# Designing a minibinder against a histone acetyltransferase

The target is a histone acetyltransferase, possibly a single domain of it: MKVNIADLHPTQLYLSEKKLQDIQMLYQSAETNQVDPISILAFGDCLLITDGHHRAYQALLAGRDTISAEWDRDGGDELYHLYAQACEERKIYSVFDLEDRILAQDGYEAKWYNWCDGFNQAATLLLKR

The starting design is an 82-residue minibinder: MPRDWLDYVDFDAIRRAFSPAHLKRLLKALEENGEDSSVFLEFLSRIDSEDAEPYKRAFAWLAENGLRRLARAILARLIEEA

The predicted pose of the binder on its target:
Amino acid sequence: MKVNIADLHPTQLYLSEKKLQDIQMLYQSAETNQVDPISILAFGDCLLITDGHHRAYQALLAGRDTISAEWDRDGGDELYHLYAQACEERKIYSVFDLEDRILAQDGYEAKWYNWCDGFNQAATLLLKR
Amino acid sequence: MPRDWLDYVDFDAIRRAFSPAHLKRLLKALEENGEDSSVFLEFLSRIDSEDAEPYKRAFAWLAENGLRRLARAILARLIEEA
């Protein structure tokens, strides 16, 4: 299905410049059928991205109003709600708000994966066995 | 199917590790200081208890890494039964 990019809410704090470059050529060549649909879930009046942040950002840069999406079926909705909350505490509410979050691949791996690891450690300390 | 992450928190264990007075002070520090976690982190660091130590590390991480609302929600739930 097609969704408005303006309705998308991020669930990750950073983007990789390298991953963005890899996707850029597909949107420039107008071969959008080679770009897989992003994965989303409903969250109030917006749609959380659960996979495809780089695809959504490149579609925005290409001047598109919509992107192909499909519903996330893997479960774990409350995890993505927490990731969205982390974005909101940094004033990241839309795909456009990620423009100051683009890192070289090394920095992306260091900062984003480190955040995810830290979250997993905190959760382990708080959750029932 | 969506699940409430808070249903999986071990509230009984955490509640036993902290005094009710400490929990109320920690929650107040988050509520009264907007997005500034420094008062919360200072109070947290002053709690000298081995039983609380793993939970102190978890709460500190949450507050420092953009999950203050989750930390606040956990503390509020811990207090509602006090």

Every structure and effect described here comes from a computer prediction of the interface, and none has been confirmed by experiment.

## The start of helix 5 and the N-terminal loop

What happens with Leu70Arg, where the binder's helix 5 rests a leucine on the target's Leu82? The change is strongly disfavored by the calculation, which no longer finds a reliable way to place the binder. Arginine probably brings a charge to a spot better suited to a nonpolar side chain.

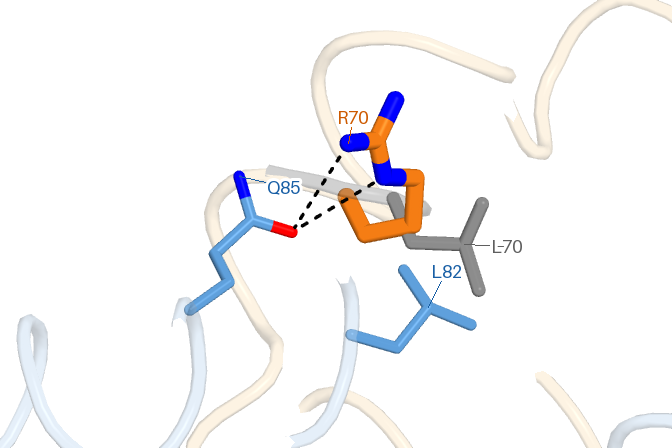
Leu70Arg beside the target's Leu82 and Gln85, with the old side chain in gray, the new one in orange and target residues in blue. Here and below, any dashes link polar atoms that lie close in one sampled model; the text counts only contacts that most of the models share.

How does Arg3Tyr + Leu62Lys fare, given that the binder's Arg3, in the N-terminal loop, only grazes the target's Glu78, and its Leu62, in helix 4, only grazes the target's Leu126? The calculation heavily disfavors the pair, and the binding mode becomes uncertain. Such faint contacts do not explain the loss. Lysine might disturb the binder's own packing, but neither change is tested alone.

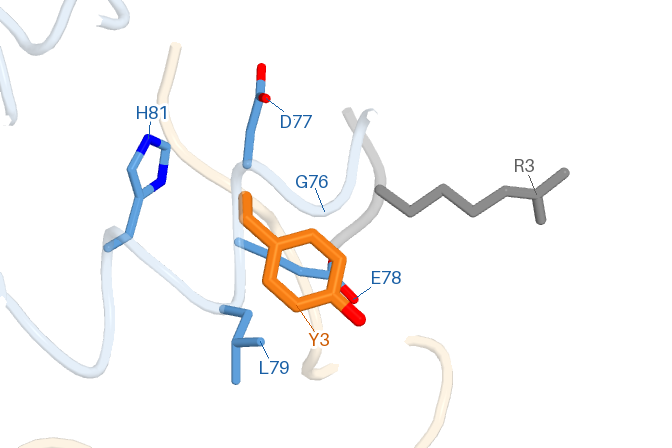
Arg3Tyr, overlaid on the parent's pose, near target residues including Asp77, Glu78 and His81.

What about Pro2Asn alone, replacing a loop proline that just brushes the target's Asp77? This design is disfavored. Asn2 finds no lasting partner, and the loop rearranges: the binder's Arg3 hydrogen-bonds to the target's His9 and lies against its Phe43 and Cys46, while the binder's Trp5 leaves the target's Leu82, Ala123 and Leu127. Removing the rigid proline may loosen the loop at the expense of the tryptophan's packing.

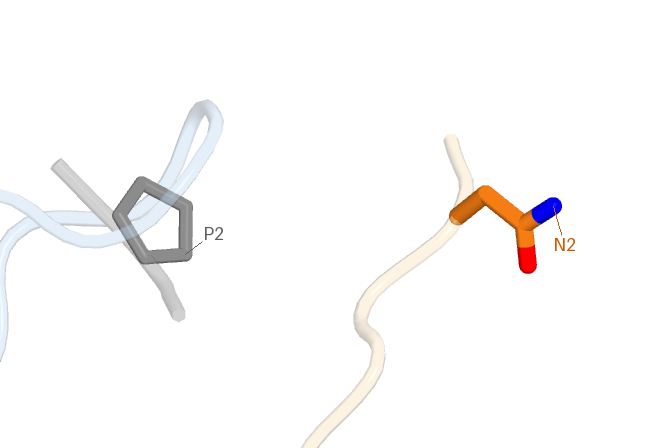
Pro2Asn, with the parent overlaid on the new pose and no target residue near enough to draw.

## Helix 4 and the loop that follows it

What does Trp61Met do to helix 4, whose tryptophan lies across the target's Trp115, Gly118, Phe119 and Ala122? It is sharply disfavored, leaving no dependable model of the complex. Glycine and alanine leave room on a helix surface for a broad, flat ring. Methionine is also hydrophobic, but is probably too narrow to cover that patch.

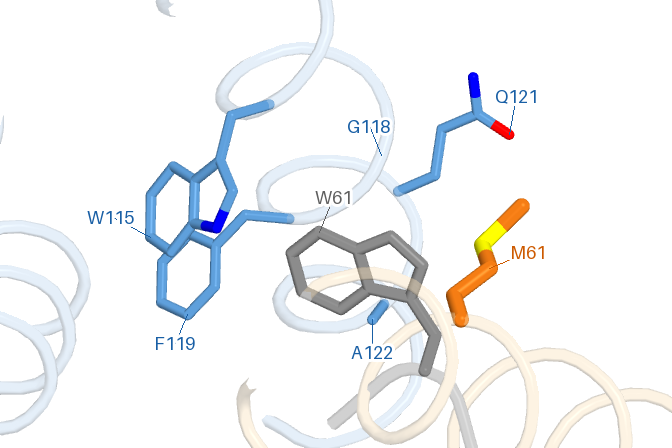
Trp61Met facing the target's Trp115, Gly118, Phe119 and Ala122.

How does the calculation treat Asp4Gln + Ala58Val, when the binder's Asp4 skims the target's Glu78 and its Ala58, in helix 4, nestles against the target's Ala122, Leu125 and Leu126? It disfavors the combination. Val58 keeps the same neighbors, and Gln4 lightly touches the target's Phe43 and Gly44. However, the binder's Trp61 loses the target's Ala122, and its Trp5 trades the target's Ala123 and Leu127 for Gln85. The branched valine may nudge the helices apart, though the change at position 4 could also contribute.

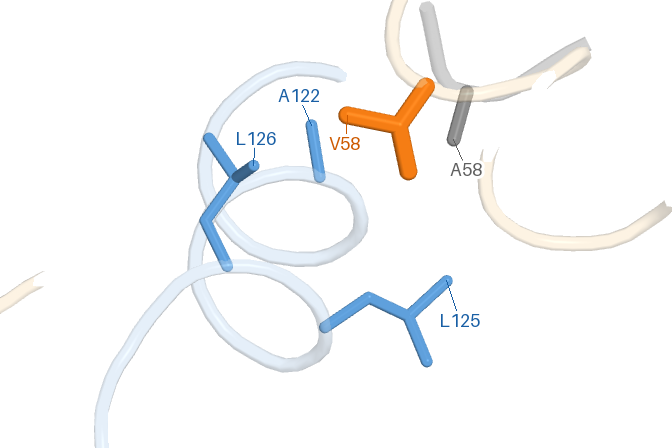
Ala58Val among the target's Ala122, Leu125 and Leu126.

Where does Tyr55Trp + Asn65Val lead? The binder's Tyr55 sits at the fringe of the target's Leu125 and Leu126, while its Asn65, just past helix 4, packs on the target's Trp115 and makes backbone hydrogen bonds to that residue and Arg90. The design is strongly disfavored, with no settled binding position. Valine may resist a loop shape that asparagine adopts easily, or tryptophan may crowd its site; the pairing cannot tell these apart.

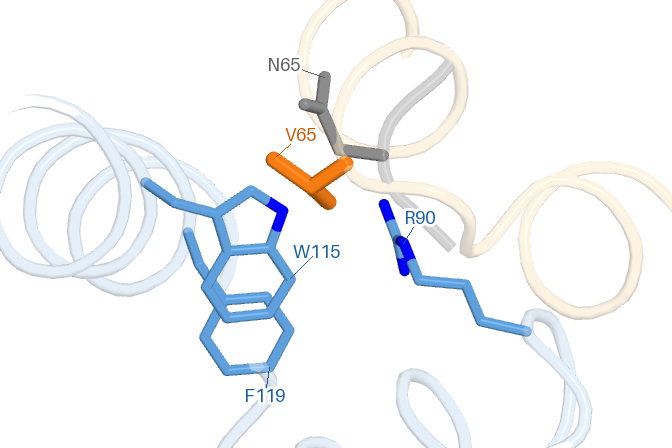
Asn65Val near the target's Arg90, Trp115 and Phe119.

## Around the target's His81, Leu82 and Gln85

What happens with Leu70Met, another replacement for the binder leucine that rests on the target's Leu82? The calculation strongly favors it, and this design becomes the parent. Met70 packs against the target's Gln85 and Phe119 and makes a backbone hydrogen bond to its Glu89. The binder's Trp5 gives up the target's Ala123 and Leu127 to pack on and hydrogen-bond with Gln85, and the binder's Asp7 gains a backbone hydrogen bond to the target's Lys128. Methionine's unbranched, flexible chain likely reaches nonpolar surface that leucine cannot, without the charge that arginine brings.

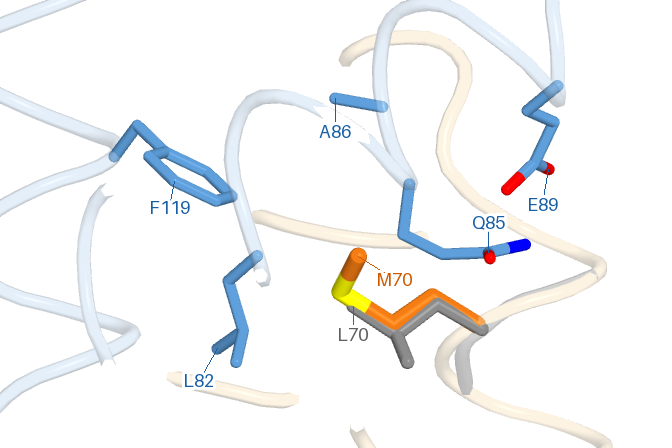
Leu70Met, with the parent overlaid on the new pose, among the target's Leu82, Gln85, Ala86, Glu89 and Phe119.

How does Pro2Asn + Tyr8Gly fare in the N-terminal loop? In this parent, the binder's Pro2 grazes the target's His81, while its Tyr8 packs on the target's Glu78 and His81, hydrogen-bonds to His81 and pairs backbones with Lys128. The pair is favored, and both changes are carried forward. Asn2 brushes the target's Gly44, and Gly8 only skims its Glu78, Leu126 and Leu127. Elsewhere, the binder's Tyr55 settles on the target's Leu125, and its Met70 on the target's Ala86. A more flexible loop may let the helices seat better. Pro2Asn alone was disfavored, but on a different parent, so the credit cannot safely go to glycine.

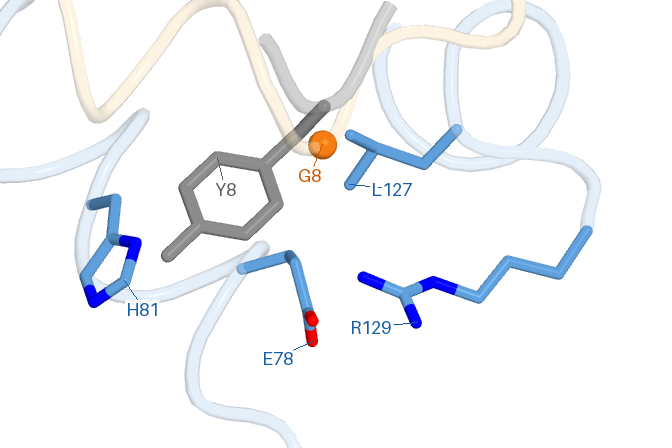
Tyr8Gly near the target's Glu78, His81, Leu127 and Arg129.

What comes of Trp5Asp + Gly66Leu? The binder's Trp5 now lies against the target's Phe43, His81, Leu82 and Gln85, hydrogen-bonding to the last, and its Gly66, in the loop before helix 5, barely meets the target's Glu89 and Arg90. This design is heavily disfavored and cannot be placed with confidence. Either change could be responsible: aspartate swaps a large ring for a small charge, and leucine may strain a turn suited to glycine.

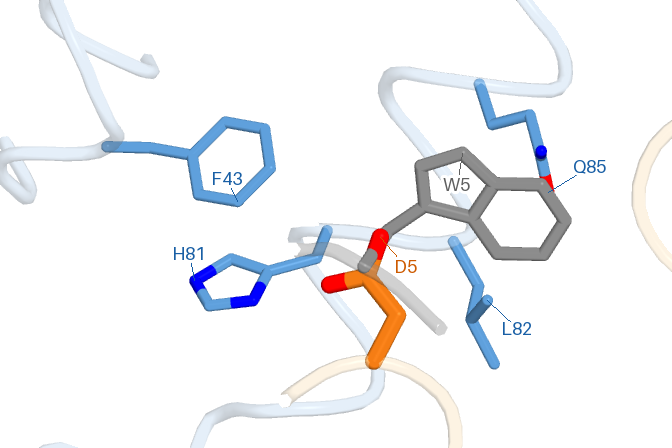
Trp5Asp beside the target's Phe43, His81, Leu82 and Gln85.

## Facing the target's Glu89 and Arg90

What is the effect of Phe59Gln + Arg69Lys, where the binder's Phe59, in helix 4, lightly touches the target's Leu126 and its Arg69, in helix 5, leans on the target's Glu89? The calculation strongly disfavors it and yields no trustworthy pose. Lysine preserves the positive charge, so the likelier cause is the loss of a phenylalanine that may support the binder's core, though this design does not isolate it.

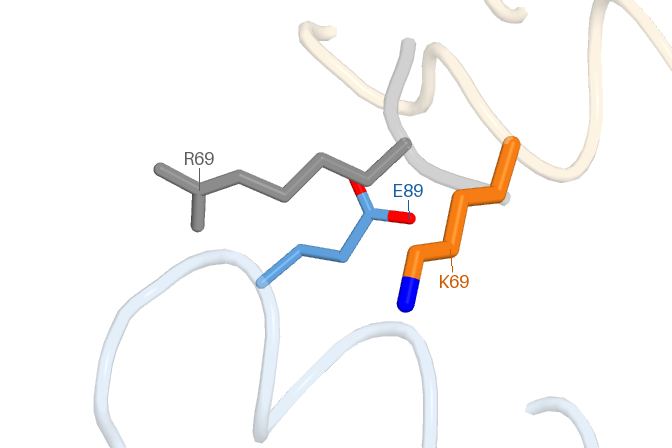
Arg69Lys next to the target's Glu89.

And Leu67Arg + Arg69Lys, which pairs the same change opposite the target's Glu89 with replacing a loop leucine that packs on the target's Ala86, Glu89, Trp115 and Phe119? This combination is favored and becomes the parent. Arg67 retains that packing, adds a salt bridge to the target's Glu89 and hydrogen-bonds to the backbone of its Leu82, despite lying near the like charge of its Arg90. Lys69 stays on Glu89, and the binder's Asp7 gains a hydrogen bond to the target's His81. Arginine's long stem plausibly stands in for leucine while its tip finds polar partners, but the gain belongs to the pair. Lys69 is evidently tolerated here, which adds to the suspicion around Phe59Gln.

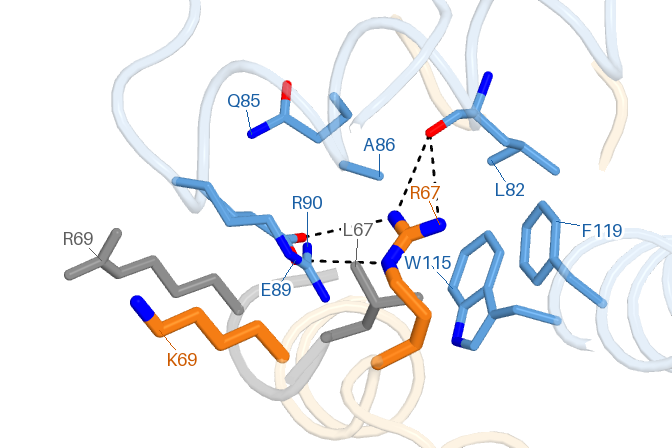
Leu67Arg + Arg69Lys among the target's Leu82, Gln85, Ala86, Glu89, Arg90, Trp115 and Phe119.

How does Arg67Gln + Glu81Asp compare, replacing that packed, salt-bridged arginine along with a binder glutamate in helix 5 that has no persistent target contact? The calculation has no real preference, so the parent stays. Gln67 still packs on the target's Ala86, Trp115 and Phe119 and hydrogen-bonds to both its Glu89 and Arg90, while the binder's Asp81 remains out of contact. A neutral amide may make up for the lost salt bridge by suiting both charges, which suggests that a positive charge is optional here.

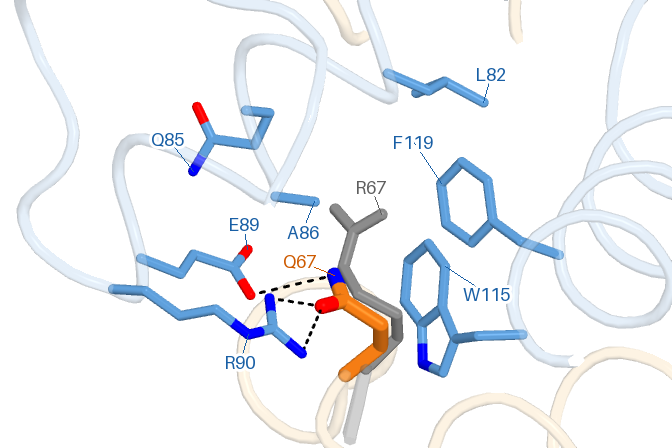
Arg67Gln among the target's Ala86, Glu89, Arg90, Trp115 and Phe119.

What about Arg67Asp, which reverses the charge of the binder residue paired with the target's Glu89 and packed against its Ala86, Trp115 and Phe119? It is disfavored by the calculation. Asp67 forms a salt bridge with the target's Arg90, but sits near the negative Glu89 and loses the packing that leucine, arginine and glutamine all provide. Aspartate is probably too short and too polar for the site, and the new ion pair does not appear to compensate.

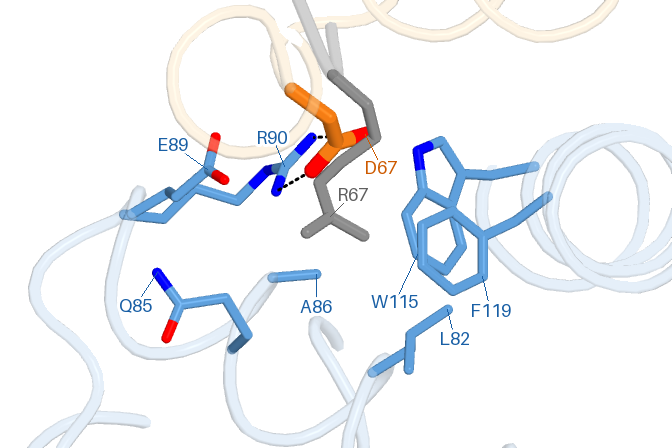
Arg67Asp near the target's Ala86, Glu89, Arg90, Trp115 and Phe119.

## Around the target's Leu125 and Leu126

What does Ala58Thr do where the binder's alanine meets the target's Ala122, Leu125 and Leu126? The calculation disfavors this change. Thr58 keeps Ala122 and Leu126 but loses Leu125, which the binder's Pro54 and Tyr55 now touch instead. Threonine branches close to the backbone, as valine does, and adds a hydroxyl, so it likely fits this snug, nonpolar spot less well than alanine.

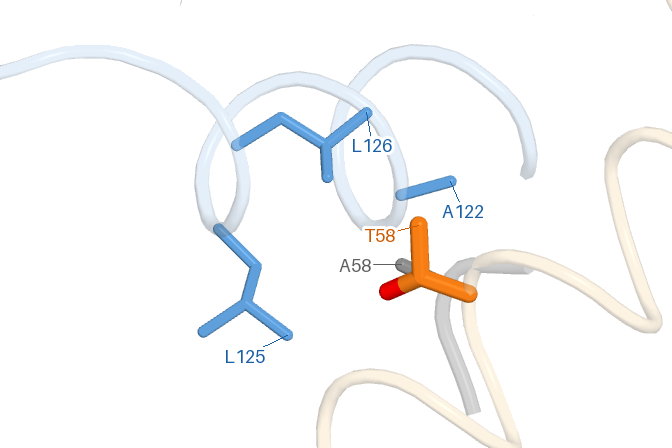
Ala58Thr against the target's Ala122, Leu125 and Leu126.

How does Asp4Ala + Ala58Thr fare, combining the same helix 4 change with the loss of a binder aspartate that grazes the target's Phe43? The pair is strongly disfavored. Thr58 touches the target's Ala122, Leu125 and Leu126, but Ala4 has no stable contact, the binder's Arg3 and Trp5 both leave the target's Phe43, and Arg3 loses its salt bridge to the target's Glu88. Since Ala58Thr alone costs less on the same parent, Asp4Ala seems to add to the penalty, perhaps because aspartate helps shape the loop.

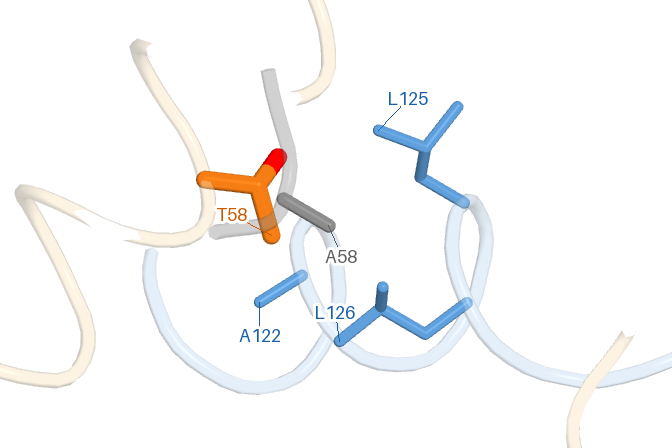
Ala58Thr, from the design that also carries Asp4Ala, beside the target's Ala122, Leu125 and Leu126.

What happens with Asp10Tyr + Arg57Met, when the binder's Asp10 pairs backbones with the target's Leu126 and packs on its Lys128, and the binder's Arg57, in helix 4, skims the target's Leu125? The design is heavily disfavored, and its placement becomes unreliable. A bulky tyrosine could upset the backbone pairing, and methionine removes a surface charge, but their shares cannot be separated.

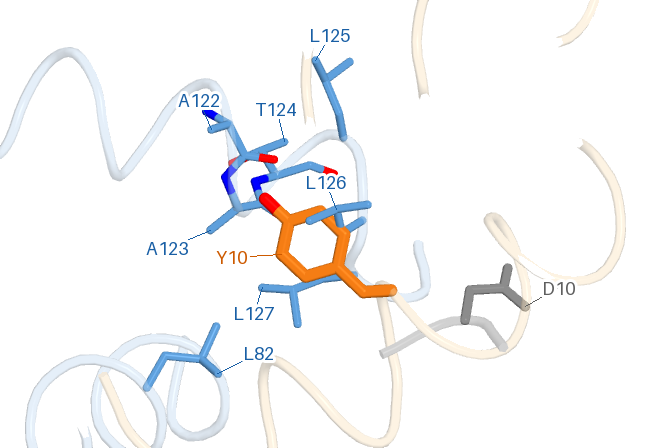
Asp10Tyr, overlaid on the parent's pose, near target residues including Ala122, Leu125, Leu126 and Leu127.

## What this target wants from a binder

The best design carries Pro2Asn + Tyr8Gly + Leu67Arg + Arg69Lys + Leu70Met. It is strongly favored over the starting design, and its interface is predicted with confidence.

Its sequence is: MNRDWLDGVDFDAIRRAFSPAHLKRLLKALEENGEDSSVFLEFLSRIDSEDAEPYKRAFAWLAENGRRKMARAILARLIEEA

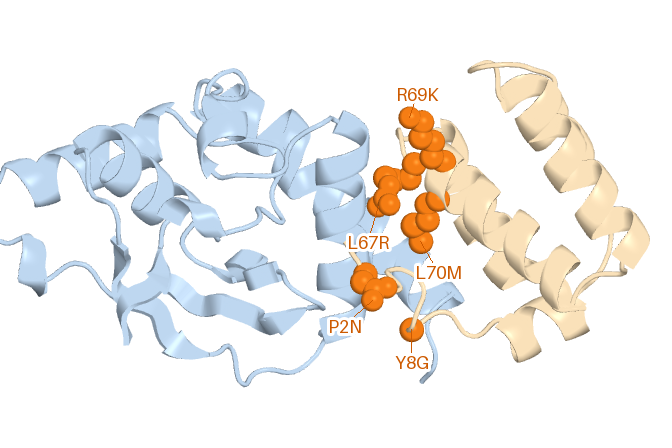
The whole complex, with the target in pale blue, the binder in pale orange and the side chains that differ from the start as orange spheres.

The predictions favor a binder that covers the target's nonpolar helical surface with closely fitted side chains. They prefer a broad aromatic ring at binder position 61, over the target's Trp115, Gly118, Phe119 and Ala122, and a small alanine at position 58, against its Ala122, Leu125 and Leu126. At position 70 they favor a flexible, uncharged methionine, which ends up between the target's Leu82 and Phe119. Position 67 does best with a side chain long enough to pack on the target's Ala86, Trp115 and Phe119 and offer a polar tip to its Glu89, as arginine and glutamine do.

In the favored N-terminal loop, the binder's Arg3 and Trp5 lie on the target's Phe43, while its Gly8 and Asp10 pair backbones with the target's Lys128 and Leu126. The case for keeping these side chains is less direct, since they were only changed in combination.

The predictions argue against arginine at binder position 70, a slimmer residue at 61, branching at 58 and aspartate at 67. They also suggest care with binder residues such as Asp4, Phe59 and Leu62, which touch the target only lightly when changed but may hold the binder in shape.